# Substitutions in a minibinder against the sulfurtransferase subunit TusC

The target is TusC, a sulfurtransferase complex subunit from Gammaproteobacteria.

Target sequence: MPVSEEVNAELTSKSNTQPNDNKTVAIINTQAPFSSAAGKEALDAVLIFGSYEQAISLFFMADGVFQVIGDQNATAIETKDYLKTFSALPFYDIENIYVCQQSLTERNLSANFHLDNIQVLSNDDFSQRLHQHNVIYRF

Starting binder sequence: MLEKLKKLVDKEKFEKAKKELLEQYEKDVKEFYKENPGYKPEDSSATIVLSLPEFSERNGKMMTVEIPPHESKEDVEIYIELLIIFLLLNQ

Computed backbone of the complex, before any changes:
């Protein structure tokens, strides 16, 4: 059972401006967990969009790939607490997670991730998949 | 849901940012169609890129949203409002 994060006391029922017409949202992570809080902020946005019933895909490129690499021992990246929250993504029906192959290659990283269901895409496939979404948020 | 999120941020900052982004979007859409008079939504993945540099570059962040030039006004407002909320909550 997923844990719903709600602001219960402040949430009232009135929101009638939220069309749900099969729109899809792409969220791109570009920053490393050790250099910026942007990854945590993007994950918070994912959970908010998930509560709003938007169909969301996650994209990791550039230094953002460091948020999802698995046990890469030599880099010894300290696990930030928020990265453990990625295990909750399936409970929010977020099943489309993509990583840029070139970003891994440029950083000498293998495709070994701490999440399941990650699809590694070439630059062309990454761009094509990204632009199939109605709106793109970049963090 | 969106109205509930708006209560969590400074109203004056939110409304100012919303006006700026809507004006930016409208200007960029006009320019886009001048430069691309044959544009059809089914042919392209073209987008208008929006950001609030004051918020997006503060601490080294570059938060943006990319919205197609043919989106309805209602949807554009939703996407812009969500961007602003994310930026203000992360101040």
């Amino acid at each position: 059972m997923p844990v719903s994060e709600e602001v219960n006391a402040e949430l009232t029922s009135k929101s009638n401006t939220q069309p749900n017409d099969n729109k899809t949202v792409a969220i791109i992570n570009t920053q490393a967990p050790f250099s910026s809080a942007a990854g945590k902020e993007a994950l918070d946005a994912v959970l908010i969009f998930g509560s709003y019933e938007q169909a969301i895909s996650l994209f990791f490129m550039a230094d953002g790939v460091f948020q999802v690499i698995g046990d890469q021992n030599a880099t010894a990246i300290e696990t930030k607490d928020y990265l453990k929250t990625f295990s909750a993504l399936p409970f929010y029906d977020i099943e489309n997670i993509y990583v840029c192959q070139q970003s891994l290659t440029e950083r000498n990283l293998s495709a070994n991730f701490h999440l399941d269901n990650i699809q590694v895409l070439s630059n062309d496939d990454f761009s094509q998949r990204l632009h199939q979404h109605n709106v793109i948020y970049r963090f | 849901m969106l109205e509930k999120l708006k209560k969590l941020v400074d109203k004056e900052k939110f409304e100012k940012a919303k006006k700026e982004l809507l004006e930016q979007y409208e200007k960029d859409v006009k320019e886009f169609y001048k430069e691309n008079p044959g544009y059809k939504p089914e042919d392209s993945s073209a987008t208008i890129v929006l950001s609030l540099p004051e918020f997006s570059e503060r601490n080294g962040k570059m938060m943006t949203v990319e919205i197609p030039p043919h989106e309805s006004k209602e949807d554009v407002e939703i996407y812009i409002e969500l961007l602003i909320i994310f930026l203000l909550l992360n101040q």

The structures and effects on binding described here are computed, so they are plausible estimates rather than measurements.

## Variant 1: L83F

L83F is predicted to be very helpful. In the starting binder, L83 on helix 3 only grazes target Y137, whereas phenylalanine rests against both Y137 and F139 on the target's last strand. The binder also shifts, bringing its L82 against target I48, its F86 against target D44, and its L89 into a backbone hydrogen bond with target K40. The gain may come from the larger ring meeting an aromatic surface, from the new pose, or from both. This variant becomes the incumbent.

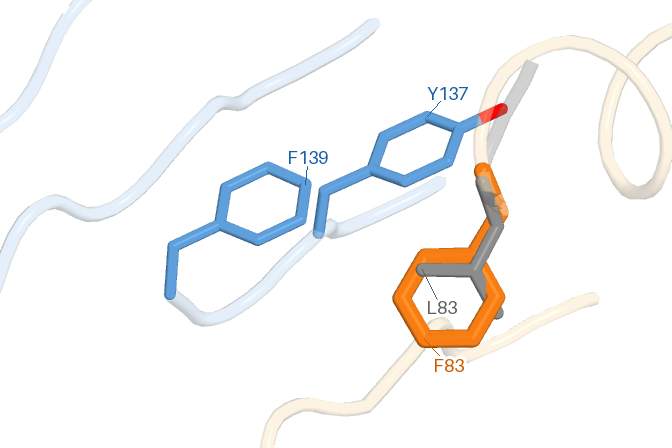
L83F beside target Y137 and F139, with the old binder laid onto the new pose, the old side chain gray, the new one orange and target residues blue. Here and below, any dashes link polar atoms that lie close in one sampled model; the text follows the consensus of the predictions, so the two can differ.

## Variant 2: Y79E/F86Y

Together, Y79E and F86Y are predicted to be very harmful. In the incumbent, binder Y79 lies against target V135, hydrogen bonds to Q54 and makes a backbone hydrogen bond with Y137. Further along helix 3, binder F86 covers target D44, A45, I48 and F139. The variant cannot be placed reliably on the target. Both substitutions add polarity at largely nonpolar contacts, but their effects cannot be separated here, and neither is kept.

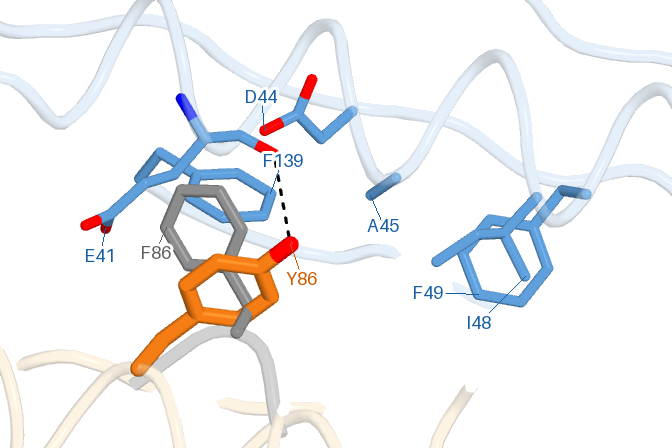
F86Y with target E41, D44, A45, I48, F49 and F139.

## Variant 3: M1G/M63I

The loop substitutions M1G/M63I are predicted to be helpful. Binder M1 touches target S51, while glycine only brushes Y52. At binder position 63, isoleucine keeps methionine's contact with target F139, perhaps at a lower cost in flexibility. The pose shifts again, and the contacts that binder L82, F86 and L89 gained in variant 1 disappear. Neither substitution can be credited alone, and both join L83F in the incumbent.

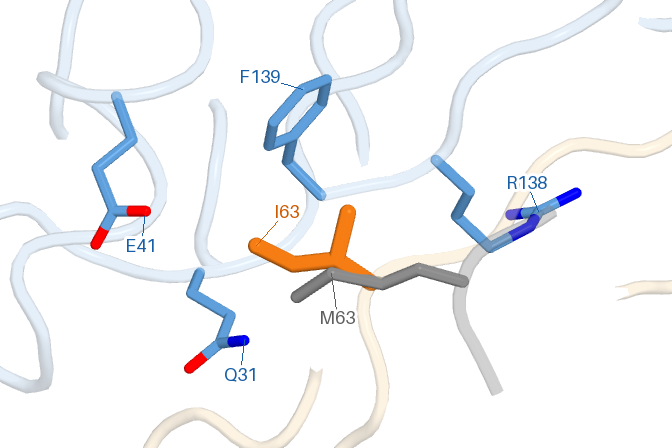
M63I with target Q31, E41, R138 and F139.

## Variant 4: K61M/V65L

K61M/V65L is predicted to be strongly harmful. Binder loop residue 61 still touches target Q31, and residue 65 on binder strand 2 still touches target Y137, so the contacts do not explain the loss. Removing the lysine's charge could matter, as could replacing valine, whose beta-branched shape suits a strand. The incumbent stays.

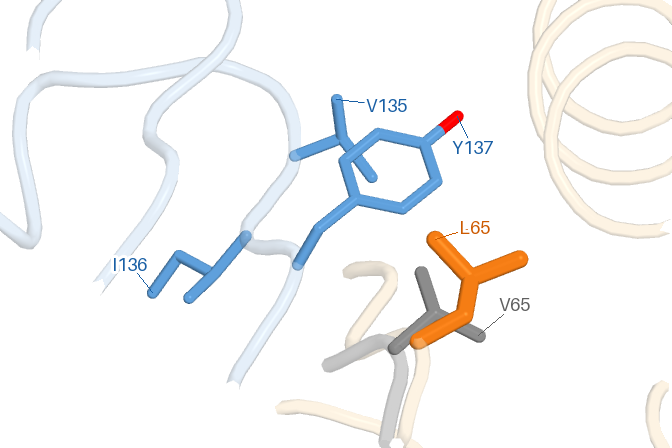
V65L next to target V135, I136 and Y137.

## Variant 5: Y79E

On its own, Y79E is predicted to be very harmful. The incumbent's tyrosine sits against target V135 and makes a backbone hydrogen bond with Y137, but with glutamate no dependable pose emerges. A likely reason is that a carboxylate is costly to bury and cannot replace the ring's nonpolar surface. The substitution is dropped. It would suffice to explain variant 2, which leaves the effect of F86Y unknown.

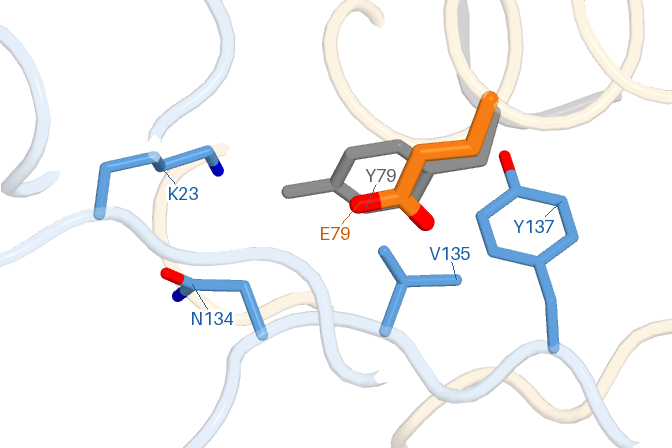
Y79E laid onto the earlier design's pose, with target K23, N134, V135 and Y137.

## Variant 6: V65W

Tryptophan at binder position 65 is predicted to be highly harmful. V65 touches target Y137, whereas the variant has no trustworthy placement. In the starting design, the flanking binder residues T64 and E66 pair backbone to backbone with target R138 and I136. A bulky indole between them probably cannot fit while the strands stay paired. Valine is retained.

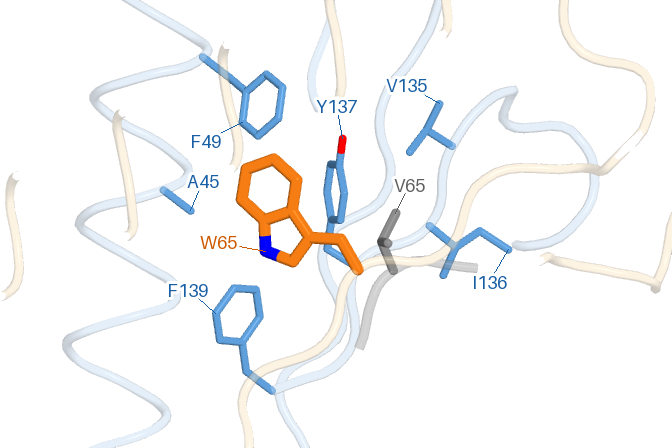
V65W among target A45, F49, V135, I136, Y137 and F139.

## Variant 7: V65W/F86K

The combination V65W/F86K is also predicted to be very harmful. In the incumbent, V65 meets target Y137, and F86 meets target E41, A45 and F139. Lysine could in principle pair with E41, but no reliable complex is modelled. Since V65W alone already has this effect, we learn only that F86K does not rescue it. Both are discarded.

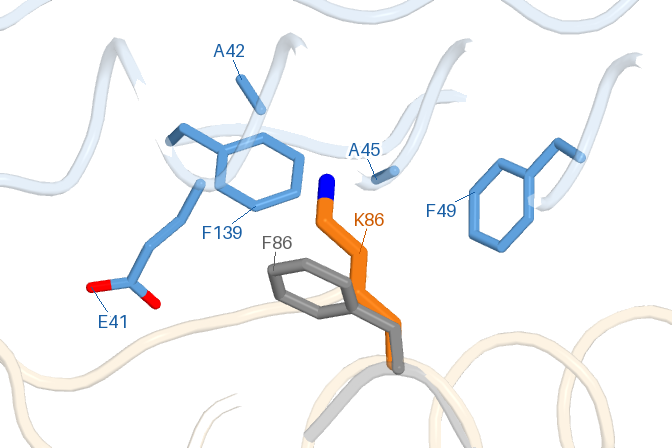
F86K laid onto the earlier design's pose, with target E41, A42, A45, F49 and F139.

## Variant 8: V65L

V65L alone is predicted to be harmful. Leucine contacts target Y137 just as valine does, so the penalty may lie in its extra length or its weaker preference for a strand. The loss is smaller than in variant 4, suggesting that K61M adds to the damage there. Both larger residues tried at this position fare worse than valine, which stays.

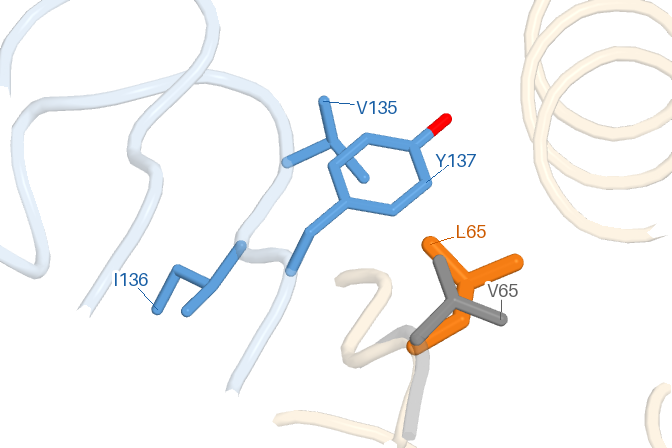
V65L with target V135, I136 and Y137.

## Variant 9: R58K/F83I

R58K/F83I is predicted to be very harmful. Binder R58, in a loop, lies against target A38 and E41 and forms a salt bridge with E41. Lysine has the same charge but makes no lasting contact, perhaps because it is shorter and lacks arginine's broad guanidinium group. Binder I83 still touches target Y137.

The pose also shifts: binder Y39 now meets target L11, and binder P41 and D43 make backbone hydrogen bonds with target K14. These new contacts do not make up the loss, and the incumbent stands.

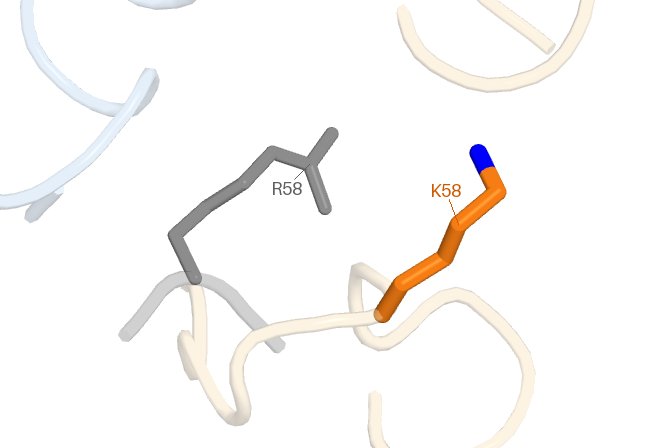
R58K with the old binder laid onto the new pose and no target residue near enough to be drawn.

## Variant 10: F83L

Returning binder position 83 to leucine is predicted to be harmless. Either residue now rests on target Y137. Elsewhere, binder P68 gains a contact with target N134, and binder L2 loses one with target Y52.

The large benefit in variant 1 thus seems to depend on context, as F83 no longer reaches target F139 in the present pose. The result also casts suspicion on R58K in variant 9, although isoleucine may suit the helix less well than leucine. The incumbent keeps F83.

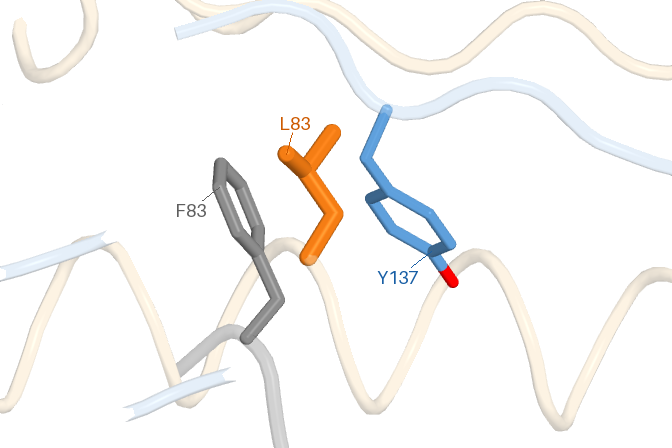
F83L beside target Y137.

## Variant 11: S45H

S45H is predicted to be neutral. Serine and histidine in this binder loop both touch target H131, and the larger side chain finds no additional partner. The position appears tolerant, and the substitution is not carried forward.

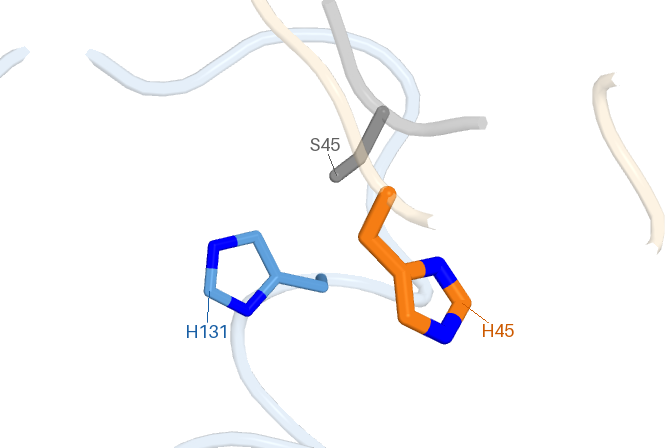
S45H beside target H131.

## Variant 12: I63Q/P68N

Changing the loops on either side of binder strand 2 with I63Q/P68N is predicted to be harmful. Glutamine gives up isoleucine's contact with target F139 and only skims E41 and R138, while binder R58 loses its packing against E41. At binder position 68, asparagine turns a marginal contact with target N134 into a closer one with a hydrogen bond between the backbones. The lost nonpolar contact plausibly outweighs that bond, though neither substitution is tested alone. The incumbent is unchanged.

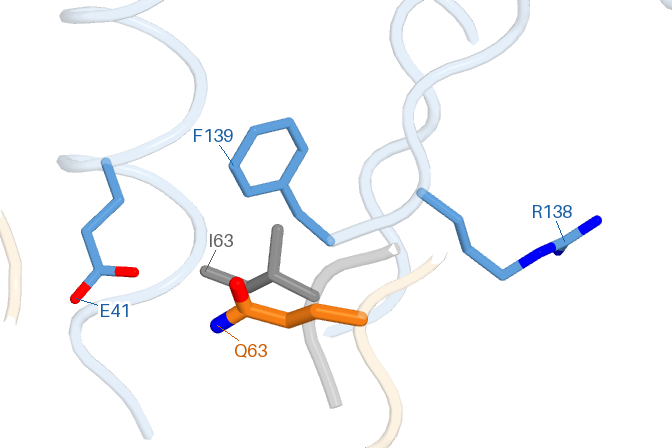
I63Q with target E41, R138 and F139.

## Variant 13: K61H

Histidine at binder position 61 is predicted to be helpful. Lysine simply leans on target Q31. Histidine keeps that contact, adds a hydrogen bond to Q31 and reaches target F139. Its ring offers both polar nitrogens and a flat face, which may suit a site between an amide and an aromatic group better than lysine or methionine does. Binder P68 and L89 also gain contacts with target N134 and I48, respectively. K61H enters the incumbent.

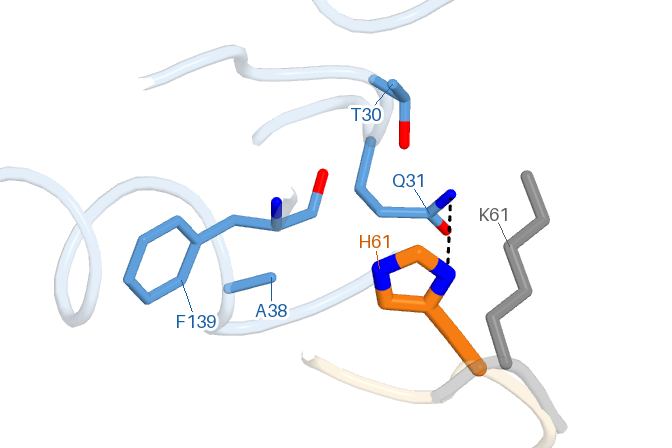
K61H with target T30, Q31, A38 and F139.

## Variant 14: I63F/N90R

The pair I63F/N90R is predicted to be harmless. Binder F63 keeps the contact with target F139 and extends to A38 and E41. On helix 3, where N90 hardly reaches the target, arginine forms a salt bridge with E41. However, binder R58 loses its packing against that same glutamate, so the new residues may be competing for a partner already in use. Neither is adopted.

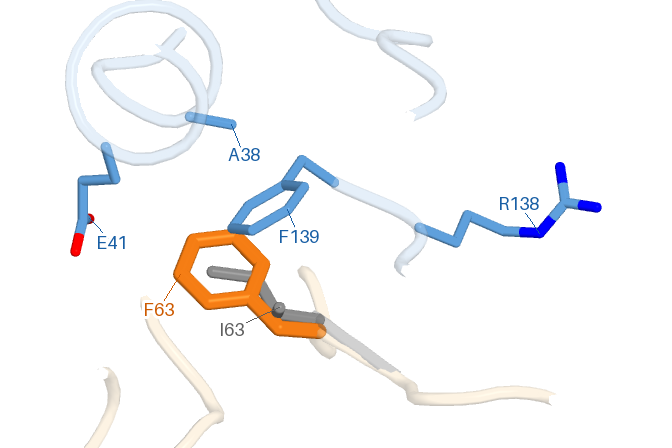
I63F with target A38, E41, R138 and F139.

## Variant 15: L2D

L2D, on binder helix 1, is predicted to make little difference. Aspartate stays against target Y52 and adds a backbone hydrogen bond with it, while binder L89 loses contact with target I48. A charge is probably tolerated here because the start of the chain remains accessible to water. The incumbent retains L2.

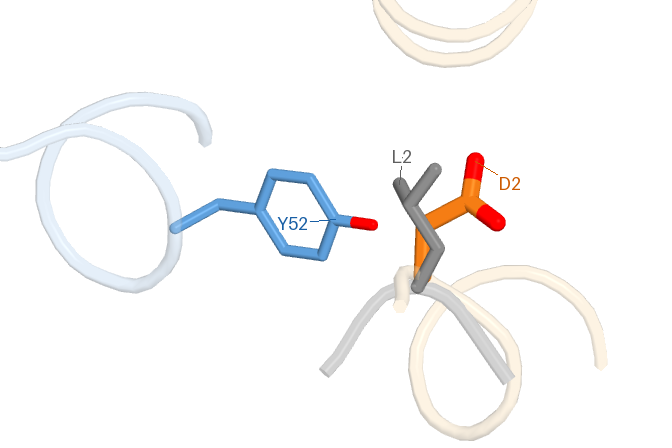
L2D beside target Y52.

## Variant 16: F86H

F86H is predicted to be harmless. Binder F86 spans target E41, A45, I48, F49 and F139. The smaller histidine loses I48 and F49 but keeps the others and hydrogen bonds to E41, which binder N90 now touches too. Polar gains seem to balance nonpolar losses at this mixed patch, and F86 remains in the incumbent.

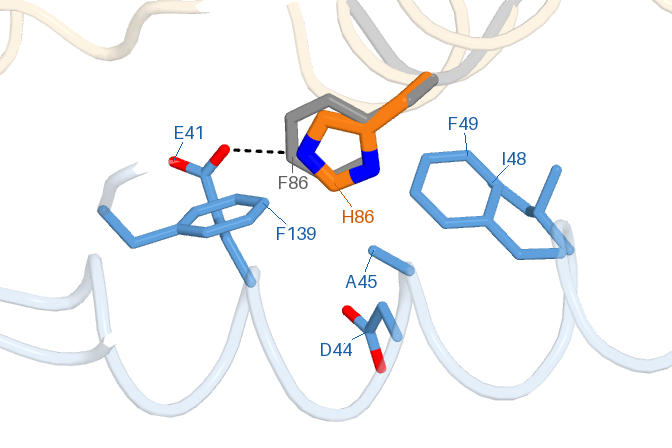
F86H among target E41, D44, A45, I48, F49 and F139.

## Variant 17: G1Y

Tyrosine at the binder's first position is predicted to be harmful. Glycine scarcely reaches target Y52, whereas tyrosine lies against both S51 and Y52. Binder L89 loses its contact with target I48, but that also happens without penalty in variant 15, so the contacts offer no clear explanation. Glycine is kept.

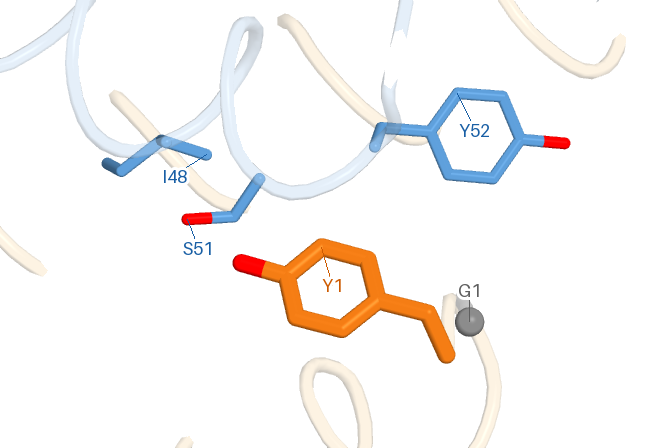
G1Y with target I48, S51 and Y52.

## The final design

The best design is variant 13, which carries M1G/K61H/M63I/L83F. It is predicted to be far better than the starting binder, and its interface is modelled with confidence.

Final binder sequence: GLEKLKKLVDKEKFEKAKKELLEQYEKDVKEFYKENPGYKPEDSSATIVLSLPEFSERNGHMITVEIPPHESKEDVEIYIELFIIFLLLNQ

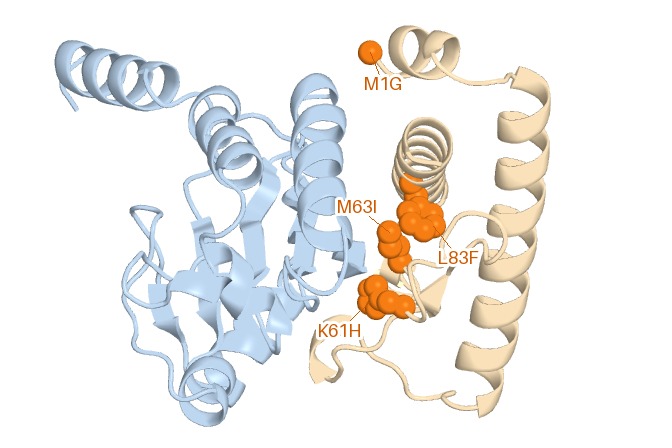
The whole final complex, with the target pale blue, the binder pale orange and the side chains that differ from the start as orange spheres.

## What TusC wants from a binder

The predictions favor a binder that pairs with the target's last strand and covers its side chains. Binder T64 and E66 supply backbone hydrogen bonds to target R138 and I136, with a compact valine at 65 against Y137. In the preceding loop, the favored residues are histidine at 61 for target Q31 and F139, probably a nonpolar residue at 63 for F139, and probably arginine at 58 for E41.

Binder helix 3 supplies much of the rest. Its D75 pairs with target K23, Y79 covers target V135, and L82 meets target F49 and Y52. Position 83 needs to reach target Y137, which phenylalanine does and, in the later background, leucine does about equally well. Position 86 accepts phenylalanine or histidine against target E41, A45 and F139. Binder positions 2 and 45 tolerate the substitutions tried.

The predictions disfavor larger residues at binder position 65, glutamate at 79 and tyrosine at 1. They also give little reward for extra contacts that come at the expense of existing ones around target E41 and F139.